Sequence variants of a minibinder against the putative mRNA interferase YoeB

Target, YoeB from Ferruginivarius sediminum: MRRVEFSSVARRQLARVAKKRPELLSAVFESVADLRLDPFGGLNKPEPLRGSYQGYWSIRLNKKDRLVYTVADDSILVYSVEGHYNDH

Starting binder, 66 residues: SMSPREAVSLVSKILKSVAAEVLAEGDKDEITVLKKMKKRLLAKAKTPETKIAVRYLKKFFDILLQ

Structure prediction before any mutation:
Amino acid sequence: MRRVEFSSVARRQLARVAKKRPELLSAVFESVADLRLDPFGGLNKPEPLRGSYQGYWSIRLNKKDRLVYTVADDSILVYSVEGHYNDH
Amino acid sequence: SMSPREAVSLVSKILKSVAAEVLAEGDKDEITVLKKMKKRLLAKAKTPETKIAVRYLKKFFDILLQ
Repeated sequence: MRRVEFSSVARRQLARVAKKRPELLSAVFESVADLRLDPFGGLNKPEPLRGSYQGYWSIRLNKKDRLVYTVADDSILVYSVEGHYNDH
Repeated sequence: SMSPREAVSLVSKILKSVAAEVLAEGDKDEITVLKKMKKRLLAKAKTPETKIAVRYLKKFFDILLQ
């Protein structure tokens, strides 16, 4: 199974989330565990991003929040866990 | 025996319970909250199934606390 790493953005978000949004912290844990099993086609229904975000993937945590990540050979980098990943 | 997905689901339920307990204590510092959650999570691992699942979640908290 791949290691999981968090960007500085994701770490700051998770520290705040732990205090104010415990259900989102739980959702992040479940999603990351599923990504370690299958980062491309698991039950999270990951979507590859395009354009300036090519190489990133996204999964829906809830109505408002997405988890954005990249996949390397032996690791997953979680870039962000809070907010809607959309540059529209 | 328990699948990896079932283990993750069980740990998620334990994490929600631990978060509720720790947040009720009113600490404002995020690092303090995370350390308390980690400590309580480890203390709640009583069965072979929960021990395996909680070991995975310990790695998650260790990454956050770096």

The site was a largely helical face of the target. Its nonpolar residues included Leu14, Ala15, Ala18, Leu25, Phe29 and Ala33, together with Val4 and Phe6 on a strand, and its polar residues included Lys19, Ser26, Glu30, Asp34 and Arg36. All three helices of the binder met this face. Every structure and every effect on binding described here was computed, and none was measured. Each variant carried one edit and was compared with the parent sequence, meaning the best design up to that point.

The first variant changed serine 12 to glutamate in the binder's first helix. The serine had hydrogen-bonded to target Ser26 and rested against target Glu30. The edit was predicted to impair binding. No reliable bound arrangement emerged, so new contacts could not be assigned. A longer side chain may have crowded the target helix, and its negative charge may have been repelled by Glu30.

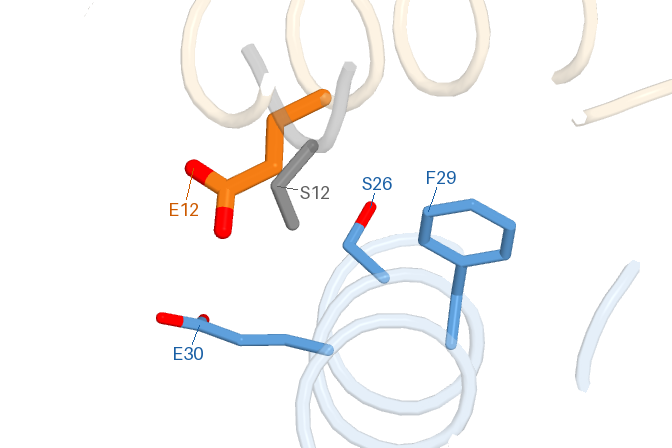
Serine 12 to glutamate, with the old side chain in gray, the new one in orange, and target Ser26, Phe29 and Glu30 in blue. In every panel, a dashed line is a polar contact in that particular model; the text goes by what most predictions agree on, which may be fewer bonds.

Serine 12 to tyrosine placed an aromatic ring at the same binder position, beside target Ser26 and Glu30. Predicted binding was impaired, and the binder's placement was again uncertain. Tyrosine retains a hydroxyl and has no charge, which suggested that excess size was the difficulty common to both replacements.

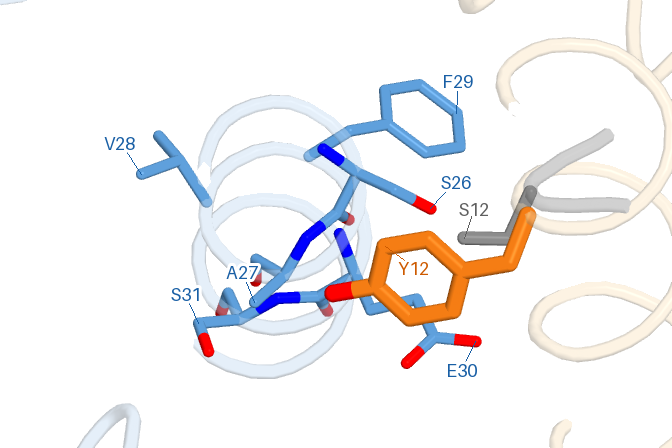
Serine 12 to tyrosine, with the variant laid onto the parent's pose beside target residues Ser26 to Ser31.

In the binder's third helix, glutamate 49 to lysine reversed the charge of a residue that had no lasting contact with the target. Modelled binding was essentially unchanged, and the edit was not kept. The lysine also stayed clear of the target. Binder Lys16 gained a salt bridge to target Glu23, without evident benefit.

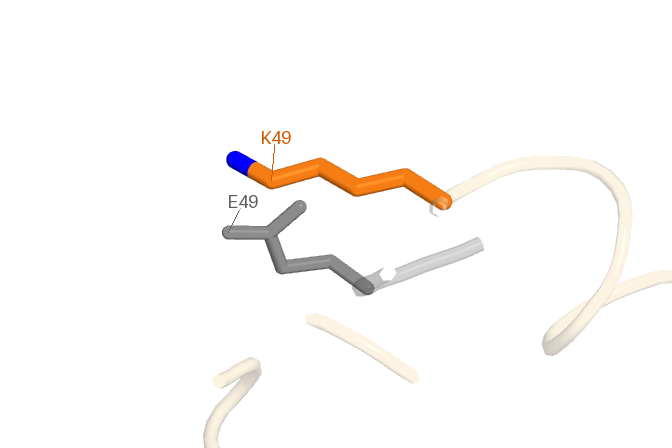
Glutamate 49 to lysine, with no target residue near enough to be drawn.

Methionine 37 to leucine altered a residue of the binder's second helix that lay against target Ala18. The edit was predicted to leave binding about the same and was not carried forward. Leucine only grazed target Ala18 and Leu25. Elsewhere, binder Ala19 met target Pro22, while binder Pro4 left target Leu37. Small gains and losses may have balanced in this exchange of similar nonpolar residues.

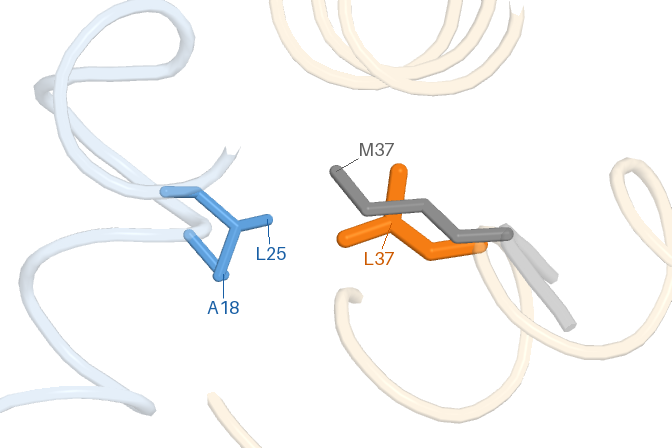
Methionine 37 to leucine, near target Ala18 and Leu25.

Near the binder's C terminus, leucine 64 to glutamine replaced a side chain that touched target Leu14. This was predicted to impair binding, and the complex could not be modelled with confidence. A polar amide probably suited this nonpolar patch poorly, since burying it costs hydrogen bonds to water.

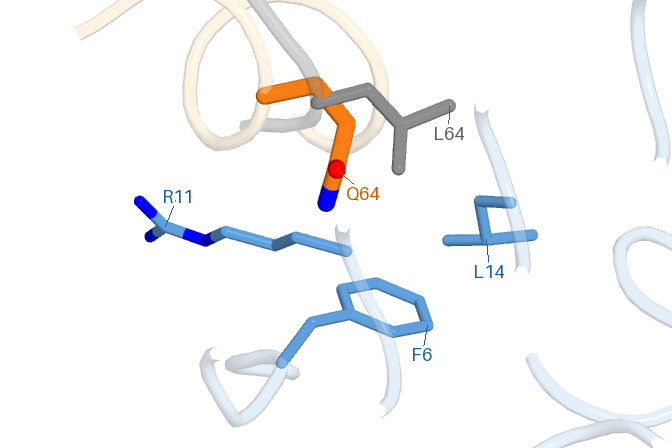
Leucine 64 to glutamine, near target Phe6, Arg11 and Leu14.

The adjacent binder position was edited from isoleucine 63 to alanine. The isoleucine had only brushed target Val4, Phe6 and Arg11. A large improvement in binding was predicted, and this variant became the parent sequence. Ala63 and its neighbour Leu64 both settled against target Phe6, although binder Pro4 and Val8 lost touch with target Leu37 and Ala33, respectively. Removing a bulky branched side chain probably let the helix end fit more closely against the strand, and alanine also favors helical structure.

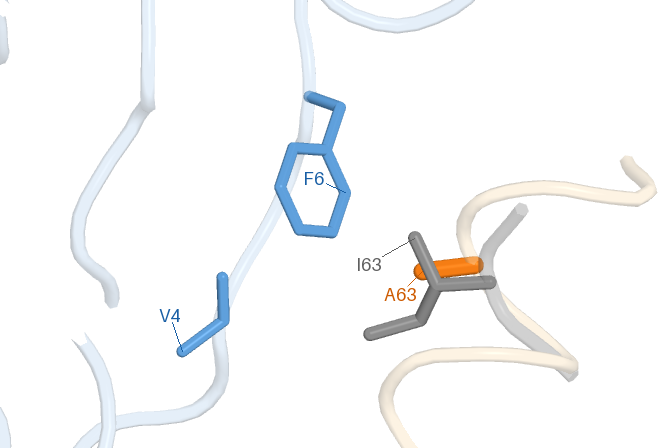
Isoleucine 63 to alanine, beside target Val4 and Phe6.

Lysine 59 to valine removed a positive charge on the binder that lay close to target Arg36. Computed binding hardly changed, so the lysine was retained. Valine made glancing contact with target Val4 and Arg36, and binder Tyr56 lost its hydrogen bond to the backbone of target Ala33. Any relief of repulsion may have been small or offset by that loss.

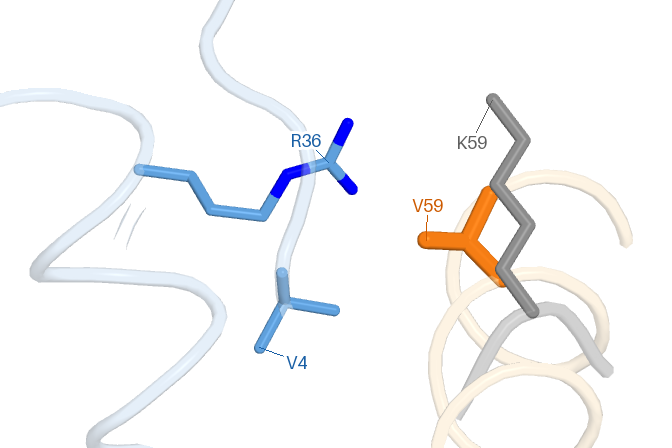
Lysine 59 to valine, near target Val4 and Arg36.

Tyrosine 56 to leucine replaced the binder residue that made this backbone hydrogen bond and leaned on target Ala33 and Arg36. The edit was predicted to improve binding greatly, and it joined Ala63 in the parent sequence. Leucine kept only the Arg36 contact, but binder Val8 and Phe60 now reached target Ala33, and binder Pro4 returned to target Leu37. The smaller nonpolar side chain apparently allowed closer packing around it, which may have outweighed the hydrogen bond.

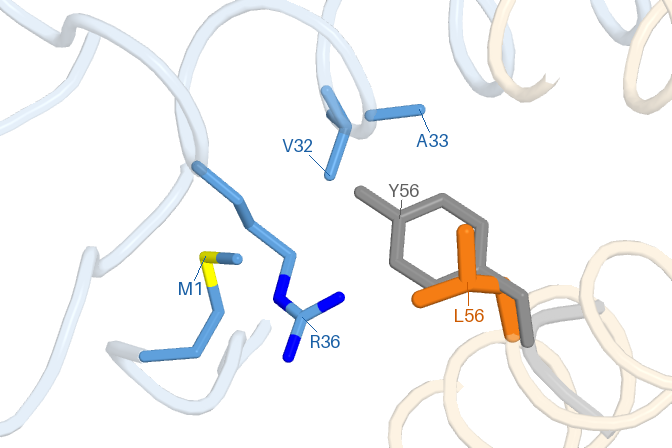
Tyrosine 56 to leucine, with target Met1, Val32, Ala33 and Arg36.

Binder Phe60 now sat among target Val4, Phe29, Val32, Ala33 and Arg36. Changing phenylalanine 60 to histidine impaired predicted binding. The binder adopted a different pose, with the histidine against target Glu30. The smaller, more polar ring was probably unable to anchor the third helix on this mostly hydrophobic surface.

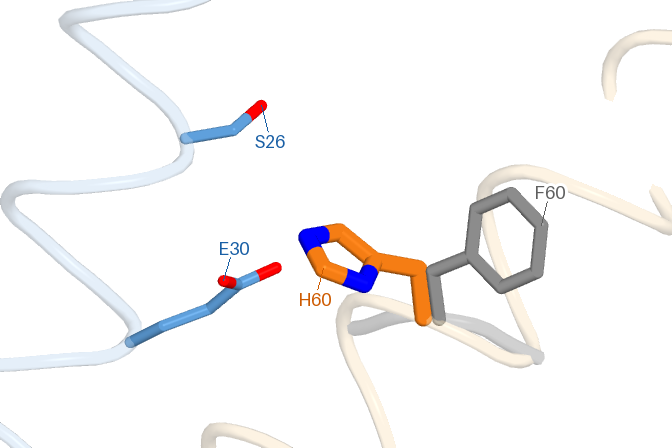
Phenylalanine 60 to histidine, with the parent binder laid onto the new pose near target Ser26 and Glu30.

Glutamate 49 to lysine was then examined in the parent sequence containing Leu56 and Ala63, where the glutamate still made no persistent target contact. Here the edit was predicted to impair binding severely. The lysine did not engage the target either, while binder Phe60 shifted from target Val4, Val32 and Ala33 toward Phe6 and Val28. The contacts did not explain why a previously neutral edit had become so costly.

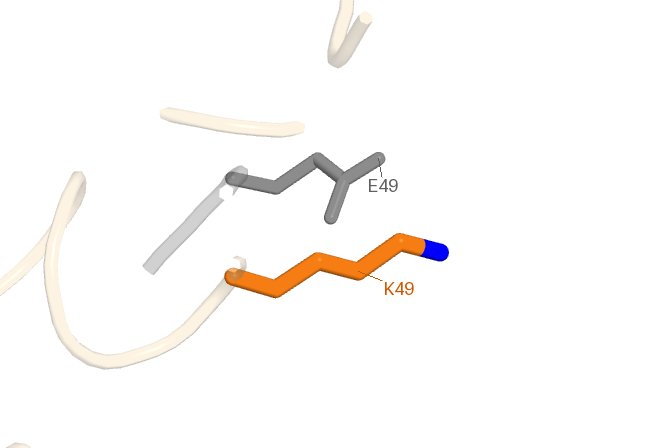
Glutamate 49 to lysine in the updated parent sequence, with no target residue close enough to show.

In the binder's second helix, glutamate 30 to arginine reversed a charge lying against target Ala15, Arg16 and Lys19. Modelled binding was strongly impaired. Of those partners the arginine retained only Ala15, probably because the two positively charged target residues suited an acidic neighbour and repelled a basic one.

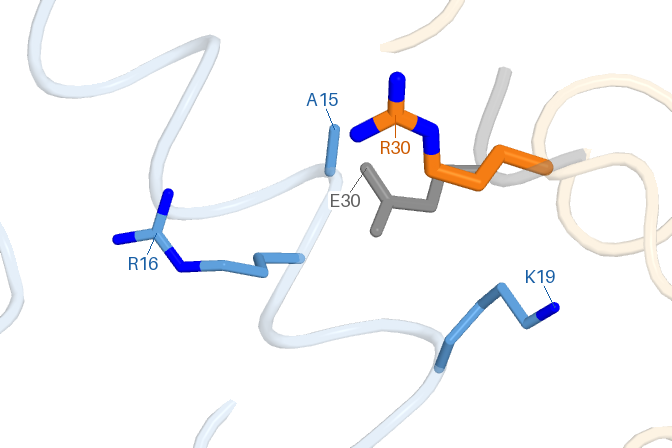
Glutamate 30 to arginine, facing target Ala15, Arg16 and Lys19.

Phenylalanine 60 to isoleucine put a branched aliphatic side chain where the binder's ring had contacted target Val4, Phe29, Val32, Ala33 and Arg36. The prediction was a large impairment of binding. Isoleucine touched target Phe6 and Phe29, and binder Leu15 lost its hold on Phe29. Together with the histidine result, this suggested that the position needed a side chain both large and nonpolar, probably with a flat aromatic face.

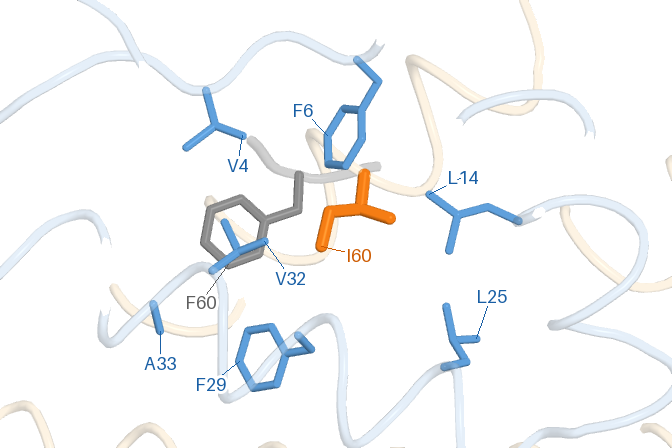
Phenylalanine 60 to isoleucine, among target residues including Val4, Phe6, Phe29, Val32 and Ala33.

Leucine 34 to alanine shortened a side chain in the binder's second helix that covered target Ala15 and Ala18. This edit was predicted to impair binding greatly. Alanine made no stable target contact, and the first helix lost contacts as well, including the hydrogen bond from binder Ser12 to target Ser26. Because the target's alanines project so little, the binder probably needed leucine's length to reach them.

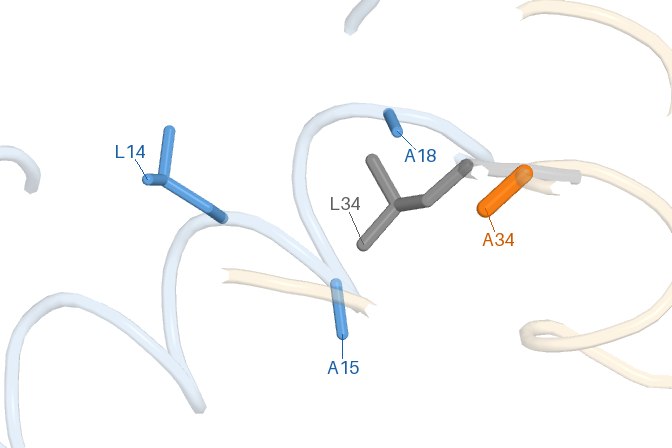
Leucine 34 to alanine, opposite target Leu14, Ala15 and Ala18.

Leucine 56 to lysine introduced a positive charge where the binder rested on target Arg36. Predicted binding was sharply impaired. The lysine left Arg36 and only skimmed target Phe29, while binder Pro4 and Val8 gave up the contacts they had regained with Leu56. Repulsion from Arg36 and poorer nonpolar packing were both plausible causes.

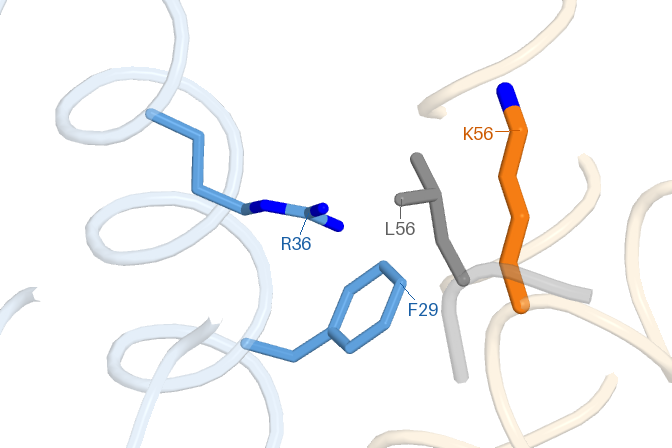
Leucine 56 to lysine, near target Phe29 and Arg36.

In the loop between the binder's first two helices, lysine 28 to arginine altered a residue that lightly touched target Lys19. The edit was predicted to impair binding substantially. Arginine preserved the charge and formed a backbone hydrogen bond with Lys19, so the local contacts offered no clear explanation. Farther away, binder Phe60 again shifted toward target Phe6.

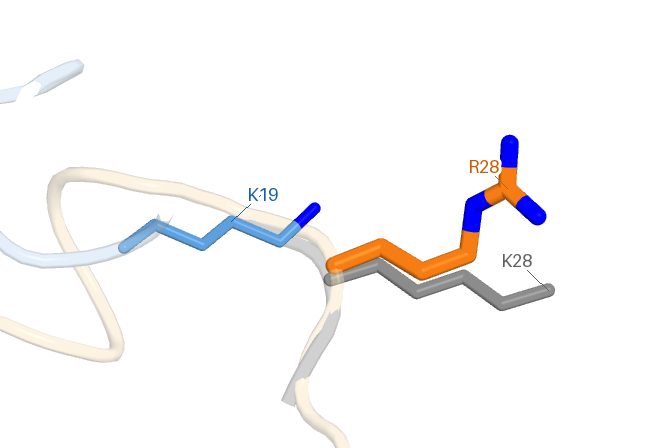
Lysine 28 to arginine, beside target Lys19.

Leucine 64 to glutamate placed a negative charge at a binder position that now contacted target Phe6, Arg11 and Leu14. Computed binding was severely impaired, and no dependable arrangement of the complex was obtained. As with glutamine, a polar group probably could not replace leucine against Phe6 and Leu14, even with the positive Arg11 nearby.

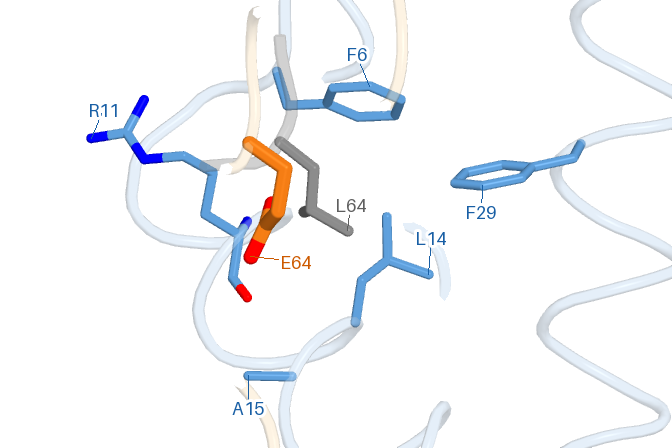
Leucine 64 to glutamate, with the variant laid onto the parent's pose near target Phe6, Arg11, Leu14, Ala15 and Phe29.

Valine 11 to alanine trimmed a side chain in the binder's first helix that abutted target Phe29. This was predicted to improve binding, and the edit was kept. Alanine still touched Phe29, which binder Leu56 now also reached, and binder Ser12 moved its hydrogen bond from target Ser26 to target Glu30. The smaller residue may have let the helices close around Phe29. Binder Phe60 moved toward target Phe6 too, but all these new contacts had also appeared in poorer variants, so none alone explained the gain.

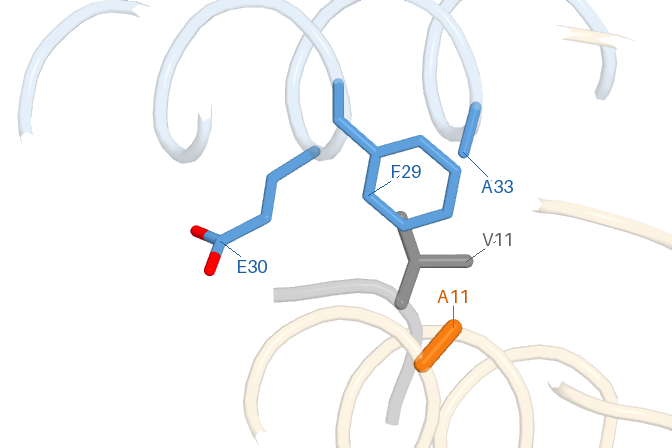
Valine 11 to alanine, near target Phe29, Glu30 and Ala33.

The best design combined isoleucine 63 to alanine, tyrosine 56 to leucine and valine 11 to alanine. It was predicted to bind far better than the starting binder, and its interface was modelled with confidence.

Final binder: SMSPREAVSLASKILKSVAAEVLAEGDKDEITVLKKMKKRLLAKAKTPETKIAVRLLKKFFDALLQ

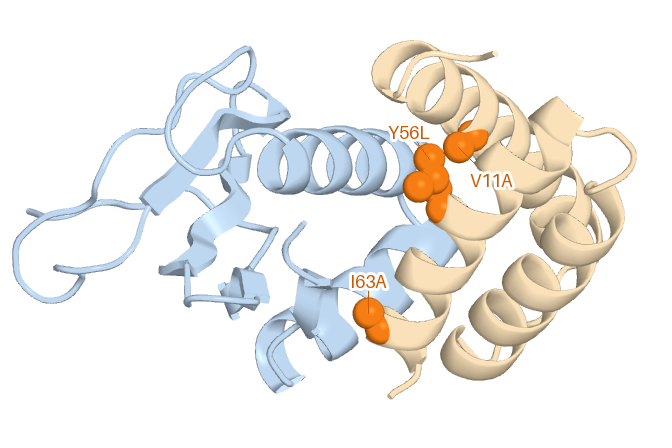
The whole final complex, with the target in pale blue, the binder in pale orange, and the side chains of binder Ala11, Leu56 and Ala63 as orange spheres.

Overall, the predictions favored a close nonpolar fit around target Phe29, supplied by binder Ala11, Leu15, Leu56, Leu57 and Phe60. They favored a large hydrophobic ring at binder position 60, leucine at 34 to reach target Ala15 and Ala18, and leucine at 64 to cover target Phe6 and Leu14. Smaller residues were preferred nearby in the binder: alanine at 11 and 63, serine at 12, and leucine over tyrosine at 56. Among charged contacts, binder Glu30 suited target Arg16, while the salt bridge from binder Arg5 to target Asp34 was retained but untested. The predictions disfavored bulk at binder position 12, a short side chain at 34, positive charge at 30 or 56, histidine or isoleucine at 60, and polar groups at 64. Arginine at 28 and, once Leu56 and Ala63 were present, lysine at 49 were also disfavored, for reasons the contacts left unclear.